The target is an ester cyclase from Caballeronia: MQLILSDIYRGYIACLNAQDWPNLGTFVHDTLHYNERALTLDDYREMLKKDFREIPDLFFDIRLLIEAPPRIAARLRFECAPKAVFMGLRIDGKRVVFCENVFYEFREGKIDTVWSVIDKAAIEAQL

The starting design is a 94-residue minibinder: DDDDDDEMSEEDKKEFEELLKELRKLEKLVDDSDDDGDEEVDELVESRLPEIRARLKRLGRNHKHRRIYNRAVAVLYRIMFKVARREERREREQ

Structure prediction before any mutation:
Amino acid sequence: MQLILSDIYRGYIACLNAQDWPNLGTFVHDTLHYNERALTLDDYREMLKKDFREIPDLFFDIRLLIEAPPRIAARLRFECAPKAVFMGLRIDGKRVVFCENVFYEFREGKIDTVWSVIDKAAIEAQL
Amino acid sequence: DDDDDDEMSEEDKKEFEELLKELRKLEKLVDDSDDDGDEEVDELVESRLPEIRARLKRLGRNHKHRRIYNRAVAVLYRIMFKVARREERREREQ
């Protein structure tokens, strides 16, 4: 059986959407770089868990997926209601729609580096 | 742990339950085996994956947001990853 990188990535996203935190290490290295910051897997897991606590209806919806091994580029869409403040913006439970453009680099089948940009301006325009 | 399934048909609920049961059984087979005798286990598991993937793809058309769907997909890809890595190791050692 031959796995391609997009299969691994879809599994990673399903892991997030299931909040399957004990198994995050299947898809992510013990250390990674996130927007030029070195994180441990535990750091990354806690960051994501915090996101789900602040946005209980968070769901990662893949709208564009480009595979160019060892890299993935994706556009993720969110339609959700952050409870209070998100990205420095007072949302207070309003339903907002926004996207994240994100690049990943994989090493040995696991995520090694993440470069993420969230469209904050789109959120601001809905407030 | 509540599924948001008020709108999900009974047929789809049963299909998810059957799929998760099979996926967990396959994962246990993989996890309980080791590399010395595991090629037969891996081949058995691989023979089931195409059907399971197709059923999940169909269910995903209407249920991609549901926790039960994402749980099933996550287990599927975890199994696929484990089997693929074991096959790579065996091929390198030849």
């Amino acid at each position: 059986m031959q796995l391609i990188l997009s299969d691994i990535y879809r599994g990673y996203i399903a892991c997030l959407n299931a909040q399957d935190w004990p198994n995050l290490g299947t898809f992510v290295h013990d250390t990674l770089h996130y927007n030029e910051r070195a994180l441990t897997l535990d750091d990354y897991r806690e960051m994501l868990k915090k996101d789900f606590r602040e946005i209980p209806d968070l769901f990662f919806d893949i709208r564009l997926l480009i595979e160019a091994p060892p890299r993935i580029a994706a556009r993720l869409r969110f339609e959700c209601a952050p409870k209070a403040v998100f990205m420095g913006l007072r949302i207070d439970g309003k339903r907002v729609v926004f996207c994240e453009n994100v690049f990943y680099e994989f090493r040995e089948g696991k995520i090694d580096t993440v470069w993420s940009v969230i469209d904050k301006a789109a959120i601001e325009a809905q407030l | 742990d509540d599924d948001d399934d008020d709108e999900m048909s009974e047929e789809d609920k049963k299909e998810f339950e059957e799929l998760l049961k099979e996926l967990r059984k396959l994962e246990k087979l993989v996890d309980d085996s080791d590399d010395d005798g595991d090629e037969e286990v891996d081949e058995l598991v691989e023979s089931r994956l195409p059907e399971i993937r197709a059923r999940l793809k169909r269910l995903g058309r209407n249920h991609k947001h549901r926790r039960i769907y994402n749980r099933a997909v996550a287990v599927l890809y975890r199994i696929m990853f484990k089997v693929a890595r074991r096959e790579e190791r065996r091929e390198r050692e030849q």

The binder lays its third helix along a largely helical target surface that includes D7, G11, A14, A18, T26 and F27. Target M1 and L3 lie at one end of this site, and target F59 and D61 at the other. The binder's second helix and the following loop supply flanking contacts. All structures here, and all gains, losses and ties, are computed rather than measured.

## Round 1: R85Y

R85Y, late in helix 3, leaves predicted binding about the same. The arginine hydrogen-bonds to the backbone of target E108, while the tyrosine finds no lasting partner, so that bond appears dispensable. The starting design remains the running best.

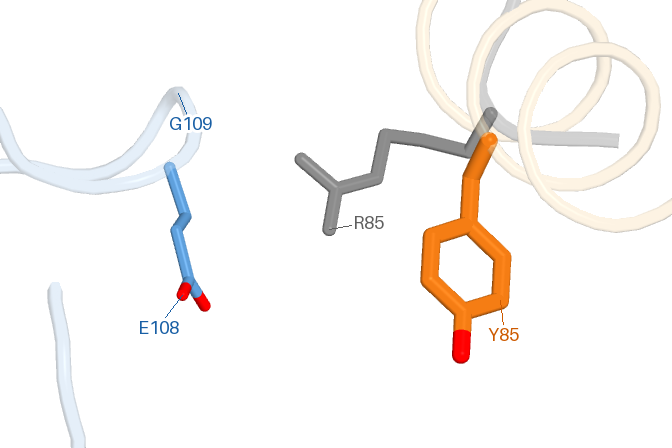
R85Y is shown near target E108 and G109, with the old side chain gray, the new one orange and target residues blue. Dashes in these pictures mark polar contacts in a single prediction; the description keeps to bonds found in a majority of the models.

## Round 2: Y77D

With Y77D, the design is far less likely to bind, by the model. The tyrosine, midway along helix 3, rests against target D7, R10, G11 and F27, whereas the aspartate variant cannot be placed reliably. Removing a broad ring and putting a negative charge near target D7 probably both hurt.

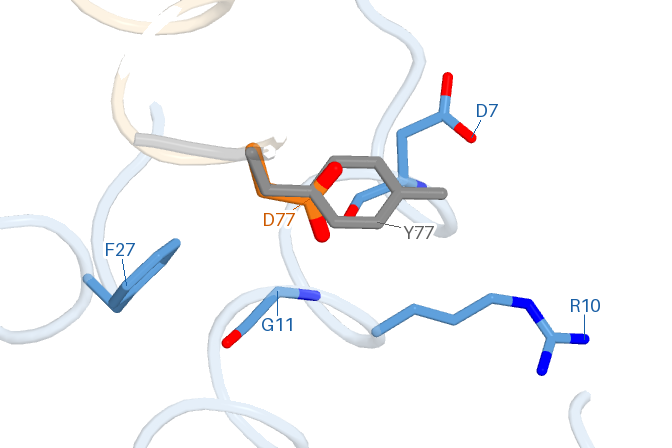
Y77D is laid onto the earlier design's pose, beside target D7, R10, G11 and F27.

## Round 3: G60E

G60E, in helix 2, is predicted to improve binding and joins the running best. Neither residue steadily touches the target, so contacts do not explain the gain. Glutamate favors helices more than glycine does and may steady the fold.

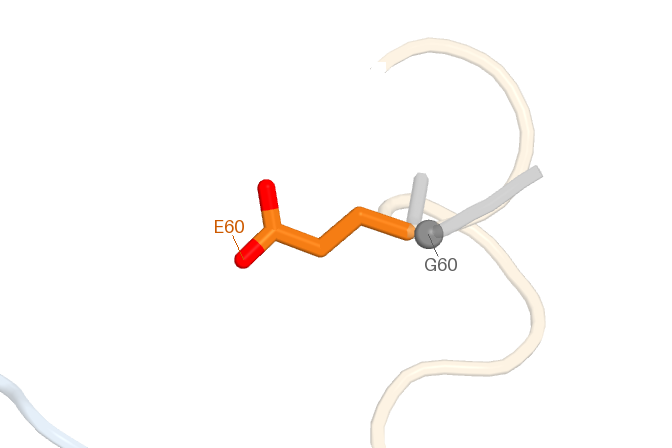
G60E is shown with no target residue close enough to draw.

## Round 4: R24E+R71K+Y77F

R24E+R71K+Y77F is superior by the score, and all three are carried forward. Binder position 24, in helix 1, stays off the target, and position 71 only grazes target A18 either way. F77 keeps the tyrosine's contacts with target D7, R10 and G11, suggesting that the hydroxyl is unnecessary. No single substitution can take the credit.

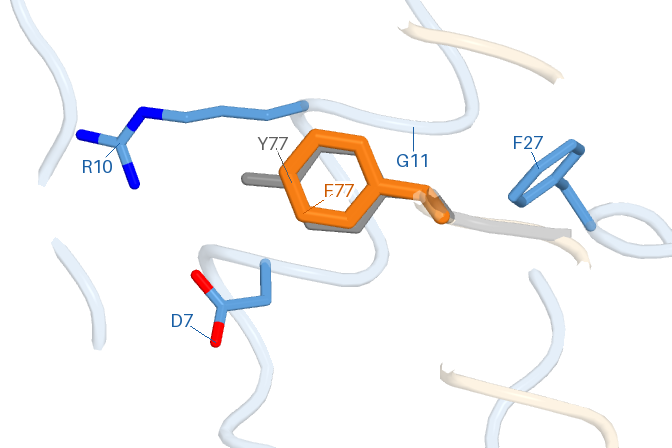
Y77F is shown with target D7, R10, G11 and F27.

## Round 5: V73Y

V73Y, in helix 3, is predicted to impair binding severely. Valine sits against target A14, but tyrosine meets target R10 instead, and the binder shifts. Despite new contacts elsewhere, binder K64 loses its salt bridge to target D61, and binder N70 leaves target N17 and A18. The ring seems too large for this close approach.

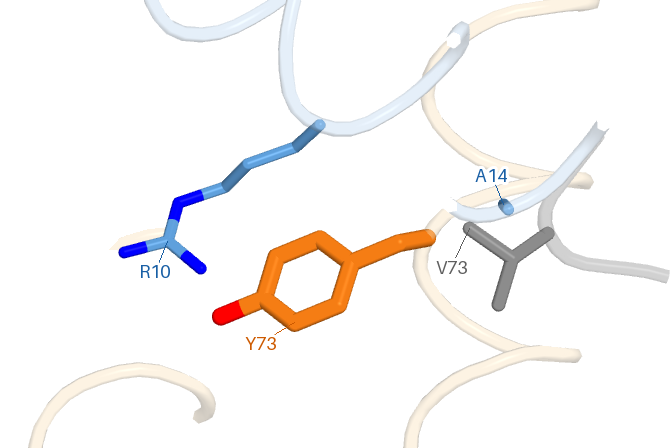
V73Y appears beside target R10 and A14.

## Round 6: L49V

By the score, L49V ties with the running best, and it is not kept. The shorter helix 2 side chain no longer reaches target M1, while binder R67 gains contacts with target A18 and Q19. The leucine's contact is presumably minor or compensated.

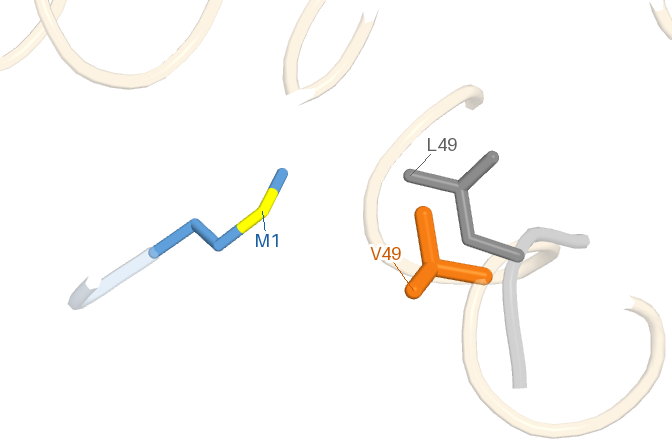
L49V is shown near target M1.

## Round 7: V73F

V73F makes the design less likely to bind, by the model. Phenylalanine only brushes target A14, binder A74 loses its hold on that residue, and the salt bridge from binder K64 breaks again. Both aromatic replacements now point to a preference for a compact side chain here.

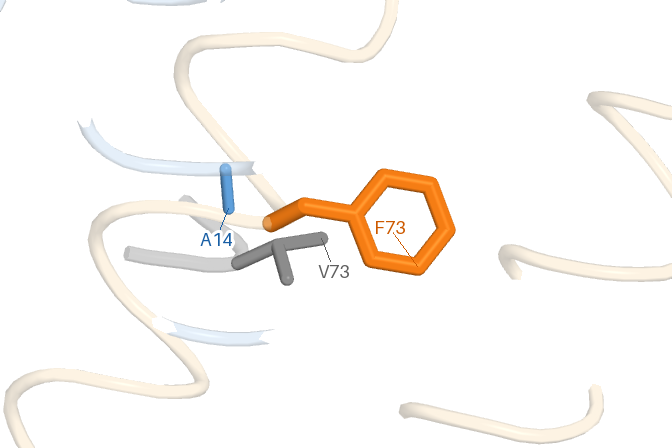
V73F is drawn next to target A14.

## Round 8: R53F+F77Y+R85Y

The combination R53F+F77Y+R85Y is far inferior by the score. In helix 2, F53 gives up the salt bridge to target D7. Binder Y77 retains target D7 and G11 but not R10, and Y85 loses the arginine's light contacts. Both tyrosines appear in earlier designs without an evident large penalty, making R53F the likeliest cause, though it is not tested alone.

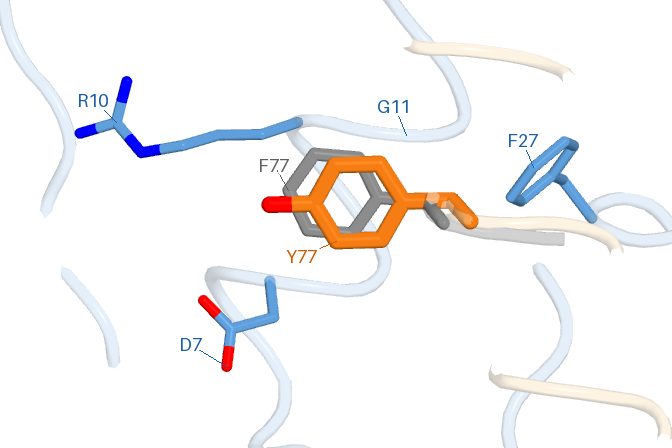
F77Y is shown among target D7, R10, G11 and F27.

## Round 9: R67Q+A74K+F81L+V83A

Together, R67Q+A74K+F81L+V83A have little effect on predicted binding, and the running best stands. Along helix 3, K74 adds a salt bridge to target D20, Q67 lets go of target A18, and the smaller L81 and A83 only skim the target around L3 and M1. The pose shifts, and gains may be offsetting losses.

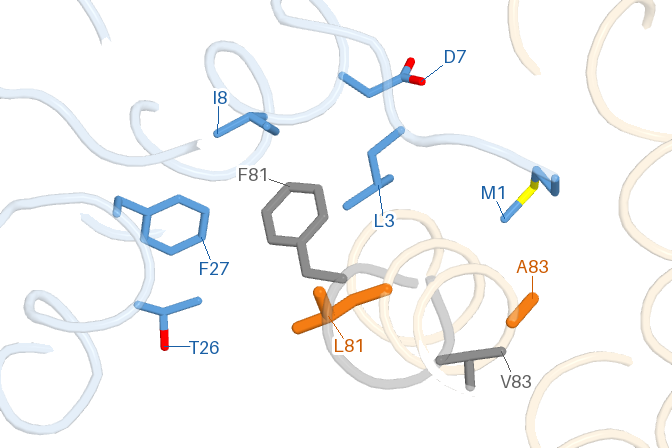
F81L and V83A are shown with target M1, L3, D7, I8, T26 and F27.

## Round 10: R67H+R78I+M80L

By the model, R67H+R78I+M80L is much less likely to bind. Binder I78 trades the salt bridge with target D20 for packing against target T26 and F27, while binder K71 takes over D20. Binder H67 still meets target A18, and L80 still meets target M1 and L3. Although F77 loses target R10, the contacts do not readily explain so large a drop.

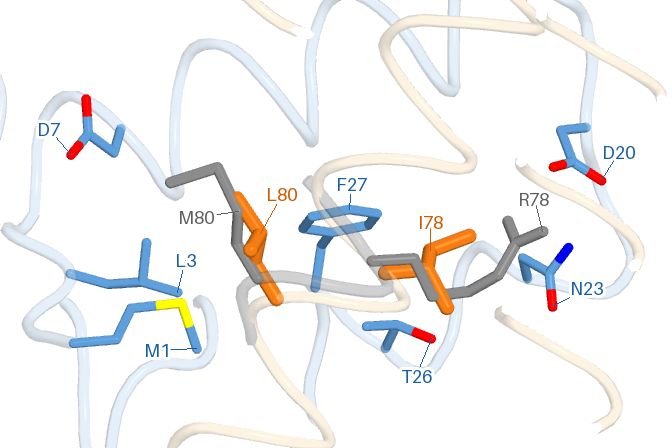
R78I and M80L appear with target M1, L3, D7, D20, N23, T26 and F27.

## Round 11: H65F+F77Y+M80F+F81L

H65F+F77Y+M80F+F81L is predicted to impair binding greatly. In the binder's loop, F65 loses the histidine's contact with target F59, and neighboring K64 parts from target D61. Binder F80 exchanges target L3 for D7, L81 exchanges target T26 for F27, and Y77 keeps the same partners. The loosened loop is a plausible cause, but the four effects cannot be separated.

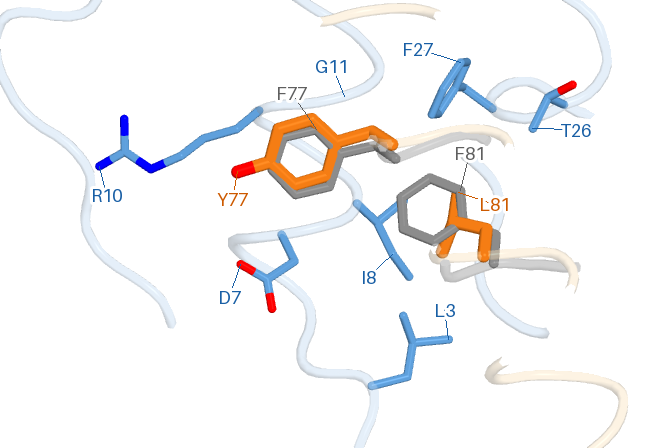
F81L and F77Y are drawn with target L3, D7, I8, R10, G11, T26 and F27.

## Round 12: K71R

The reversion K71R is level with the running best by the score, so lysine stays. Either side chain just grazes target A18. This suggests that the gain in round 4 owes more to R24E, Y77F or both.

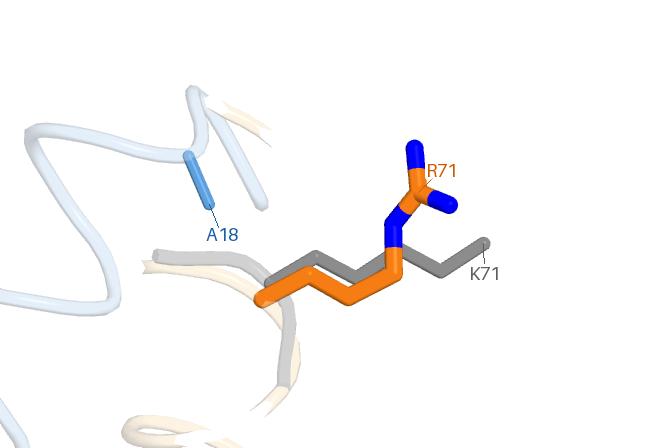
K71R is shown beside target A18.

## Round 13: R53P+A74L+R78K

With R53P+A74L+R78K, binding becomes far less likely, by the model. The salt bridges to target D7 and D20 both disappear, binder L74 reaches target C15 as well as A14, and the pose moves. Proline, which lacks a backbone hydrogen-bond donor, may also distort helix 2.

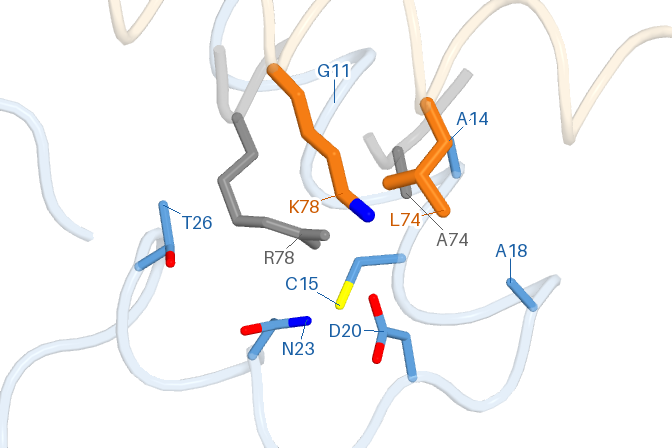
A74L and R78K appear with target G11, A14, C15, A18, D20, N23 and T26.

## Round 14: F81W

F81W is superior by the score and gives the new running best. Tryptophan preserves the packing against target L3, I8 and T26, extends to target K110, and hydrogen-bonds to the backbone of target G109. Its larger ring and NH donor probably suit a hydrophobic patch with a polar rim.

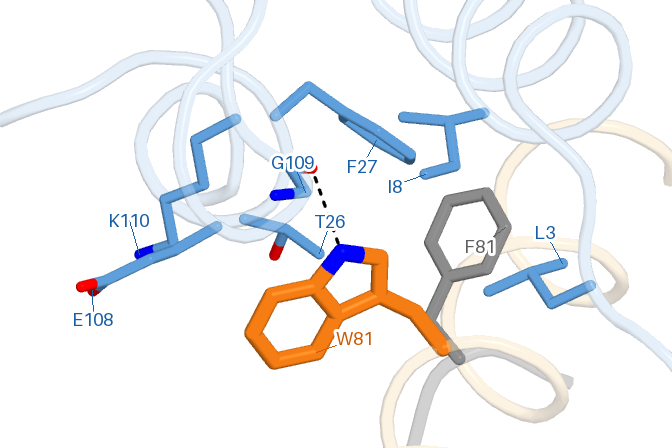
F81W is shown with target L3, I8, T26, F27, E108, G109 and K110.

## Round 15: H65M

The loop substitution H65M is predicted to impair binding sharply. Methionine does not keep the histidine's contact with target F59. The binder shifts, and although its R66 and N70 now reach F59, its K64 loses target D61 and its A74 loses target A14. Since phenylalanine also misses the contact in round 11, histidine's particular shape or polarity may help position the loop.

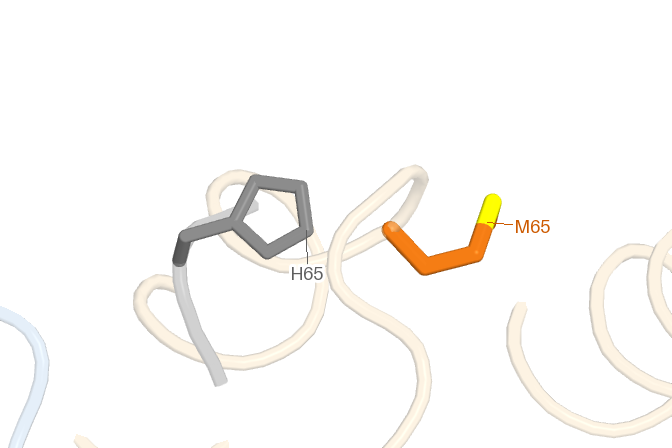
H65M is shown with the old binder laid onto the new pose and no target residue close enough to draw.

## Round 16: R78K

On its own, R78K is inferior by the score. Arginine pairs with target D20 and lies against target N23 and T26, whereas lysine holds none of them. The binder moves, and its K64 and H65 lose their contacts. Positive charge alone is apparently not enough at this position.

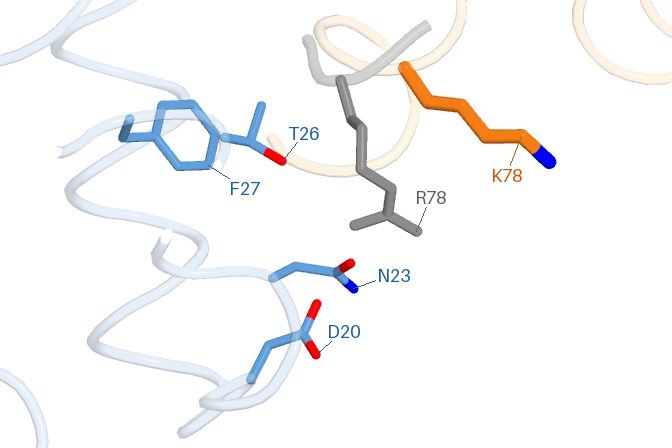
R78K is drawn near target D20, N23, T26 and F27.

## Round 17: P50K+R78V+W81L+A84V

P50K+R78V+W81L+A84V is more likely to bind, by the model, and all four enter the running best. Binder V78 and L81 both reach target F27, and V84 adds target M1 to its contact with L3. The tryptophan's hydrogen bond is lost, but binder R85 bonds to the backbone of target T26, and binder K71 inherits the salt bridge to target D20.

Binder K50 has no lasting contact, though removing a proline may help helix 2. Better aliphatic packing is also plausible. However, I78 makes the same contacts as V78 in the unfavorable round 10, so the credit belongs to the set.

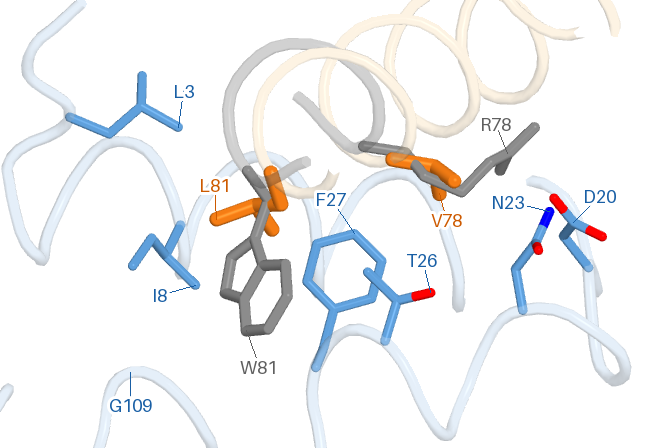
W81L and R78V appear with target L3, I8, D20, N23, T26, F27 and G109.

## Round 18: K50E+H63R+E88I

By the score, K50E+H63R+E88I is far inferior. None of the replaced residues, in helices 2 and 3, steadily touches the target, yet the variant has no dependable placement. Contacts do not explain this result, which might reflect altered charge or folding.

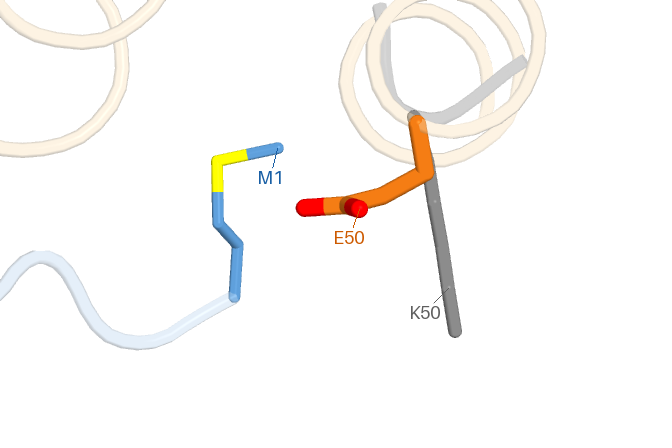
K50E is shown with target M1.

## Round 19: E46L+R53K+A74K+E87I

E46L+R53K+A74K+E87I is predicted to impair binding heavily. Replacing the two glutamates removes both of their hydrogen bonds to the backbone of target M1, which hydrocarbon side chains cannot make. Binder K53 keeps the salt bridge to target D7, while K74 takes target D20 from binder K71. The losses at M1 seem the likeliest cause, though they are not isolated.

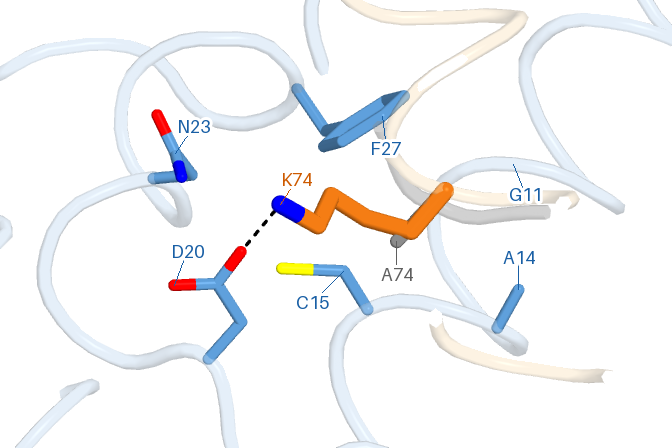
A74K is drawn with target G11, A14, C15, D20, N23 and F27.

## The resulting design and its lessons

The overall best is the design from round 17: DDDDDDEMSEEDKKEFEELLKELEKLEKLVDDSDDDGDEEVDELVESRLKEIRARLKRLERNHKHRRIYNKAVAVLFVIMLKVVRREERREREQ

It carries R24E+P50K+G60E+R71K+Y77F+R78V+F81L+A84V relative to the start. By the model, it is far more likely to bind, and its interface is predicted with confidence.

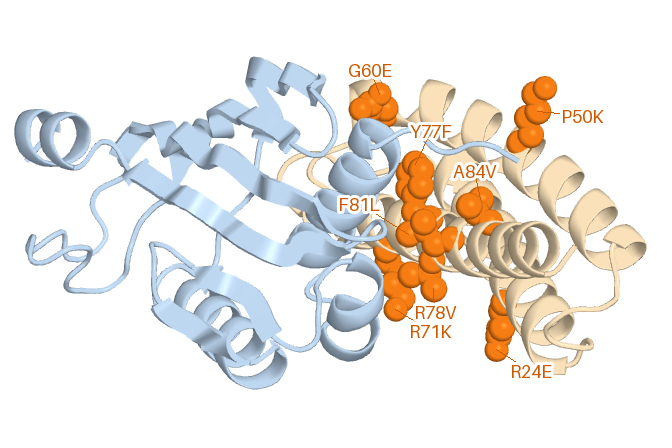
The final complex has the target in pale blue and the binder in pale orange, with side chains that differ from the start as orange spheres.

The predictions favor a closely fitted, hydrophobic face on helix 3. Compact binder residues V73 and A74 sit against target A14, and an aromatic ring at binder position 77 covers target G11. Binder V78, M80, L81 and V84 then span target F27, T26, I8, L3 and M1. Tryptophan at position 81 is favored as a single substitution, whereas V78, L81 and V84 are supported only together with P50K.

Around this face, the favored design pairs binder R53, K64 and K71 with target D7, D61 and D20, respectively. It keeps binder H65 against target F59, and binder E46 and E87 hydrogen-bonded to the backbone of target M1. Away from the interface, helix-friendly residues such as E60 may help.

The predictions argue against aromatic bulk at binder position 73, aspartate at 77, methionine at 65 and lysine at 78. Less directly, they also disfavor giving up the positive charge at 53 or the two glutamates that hold the target's N-terminus.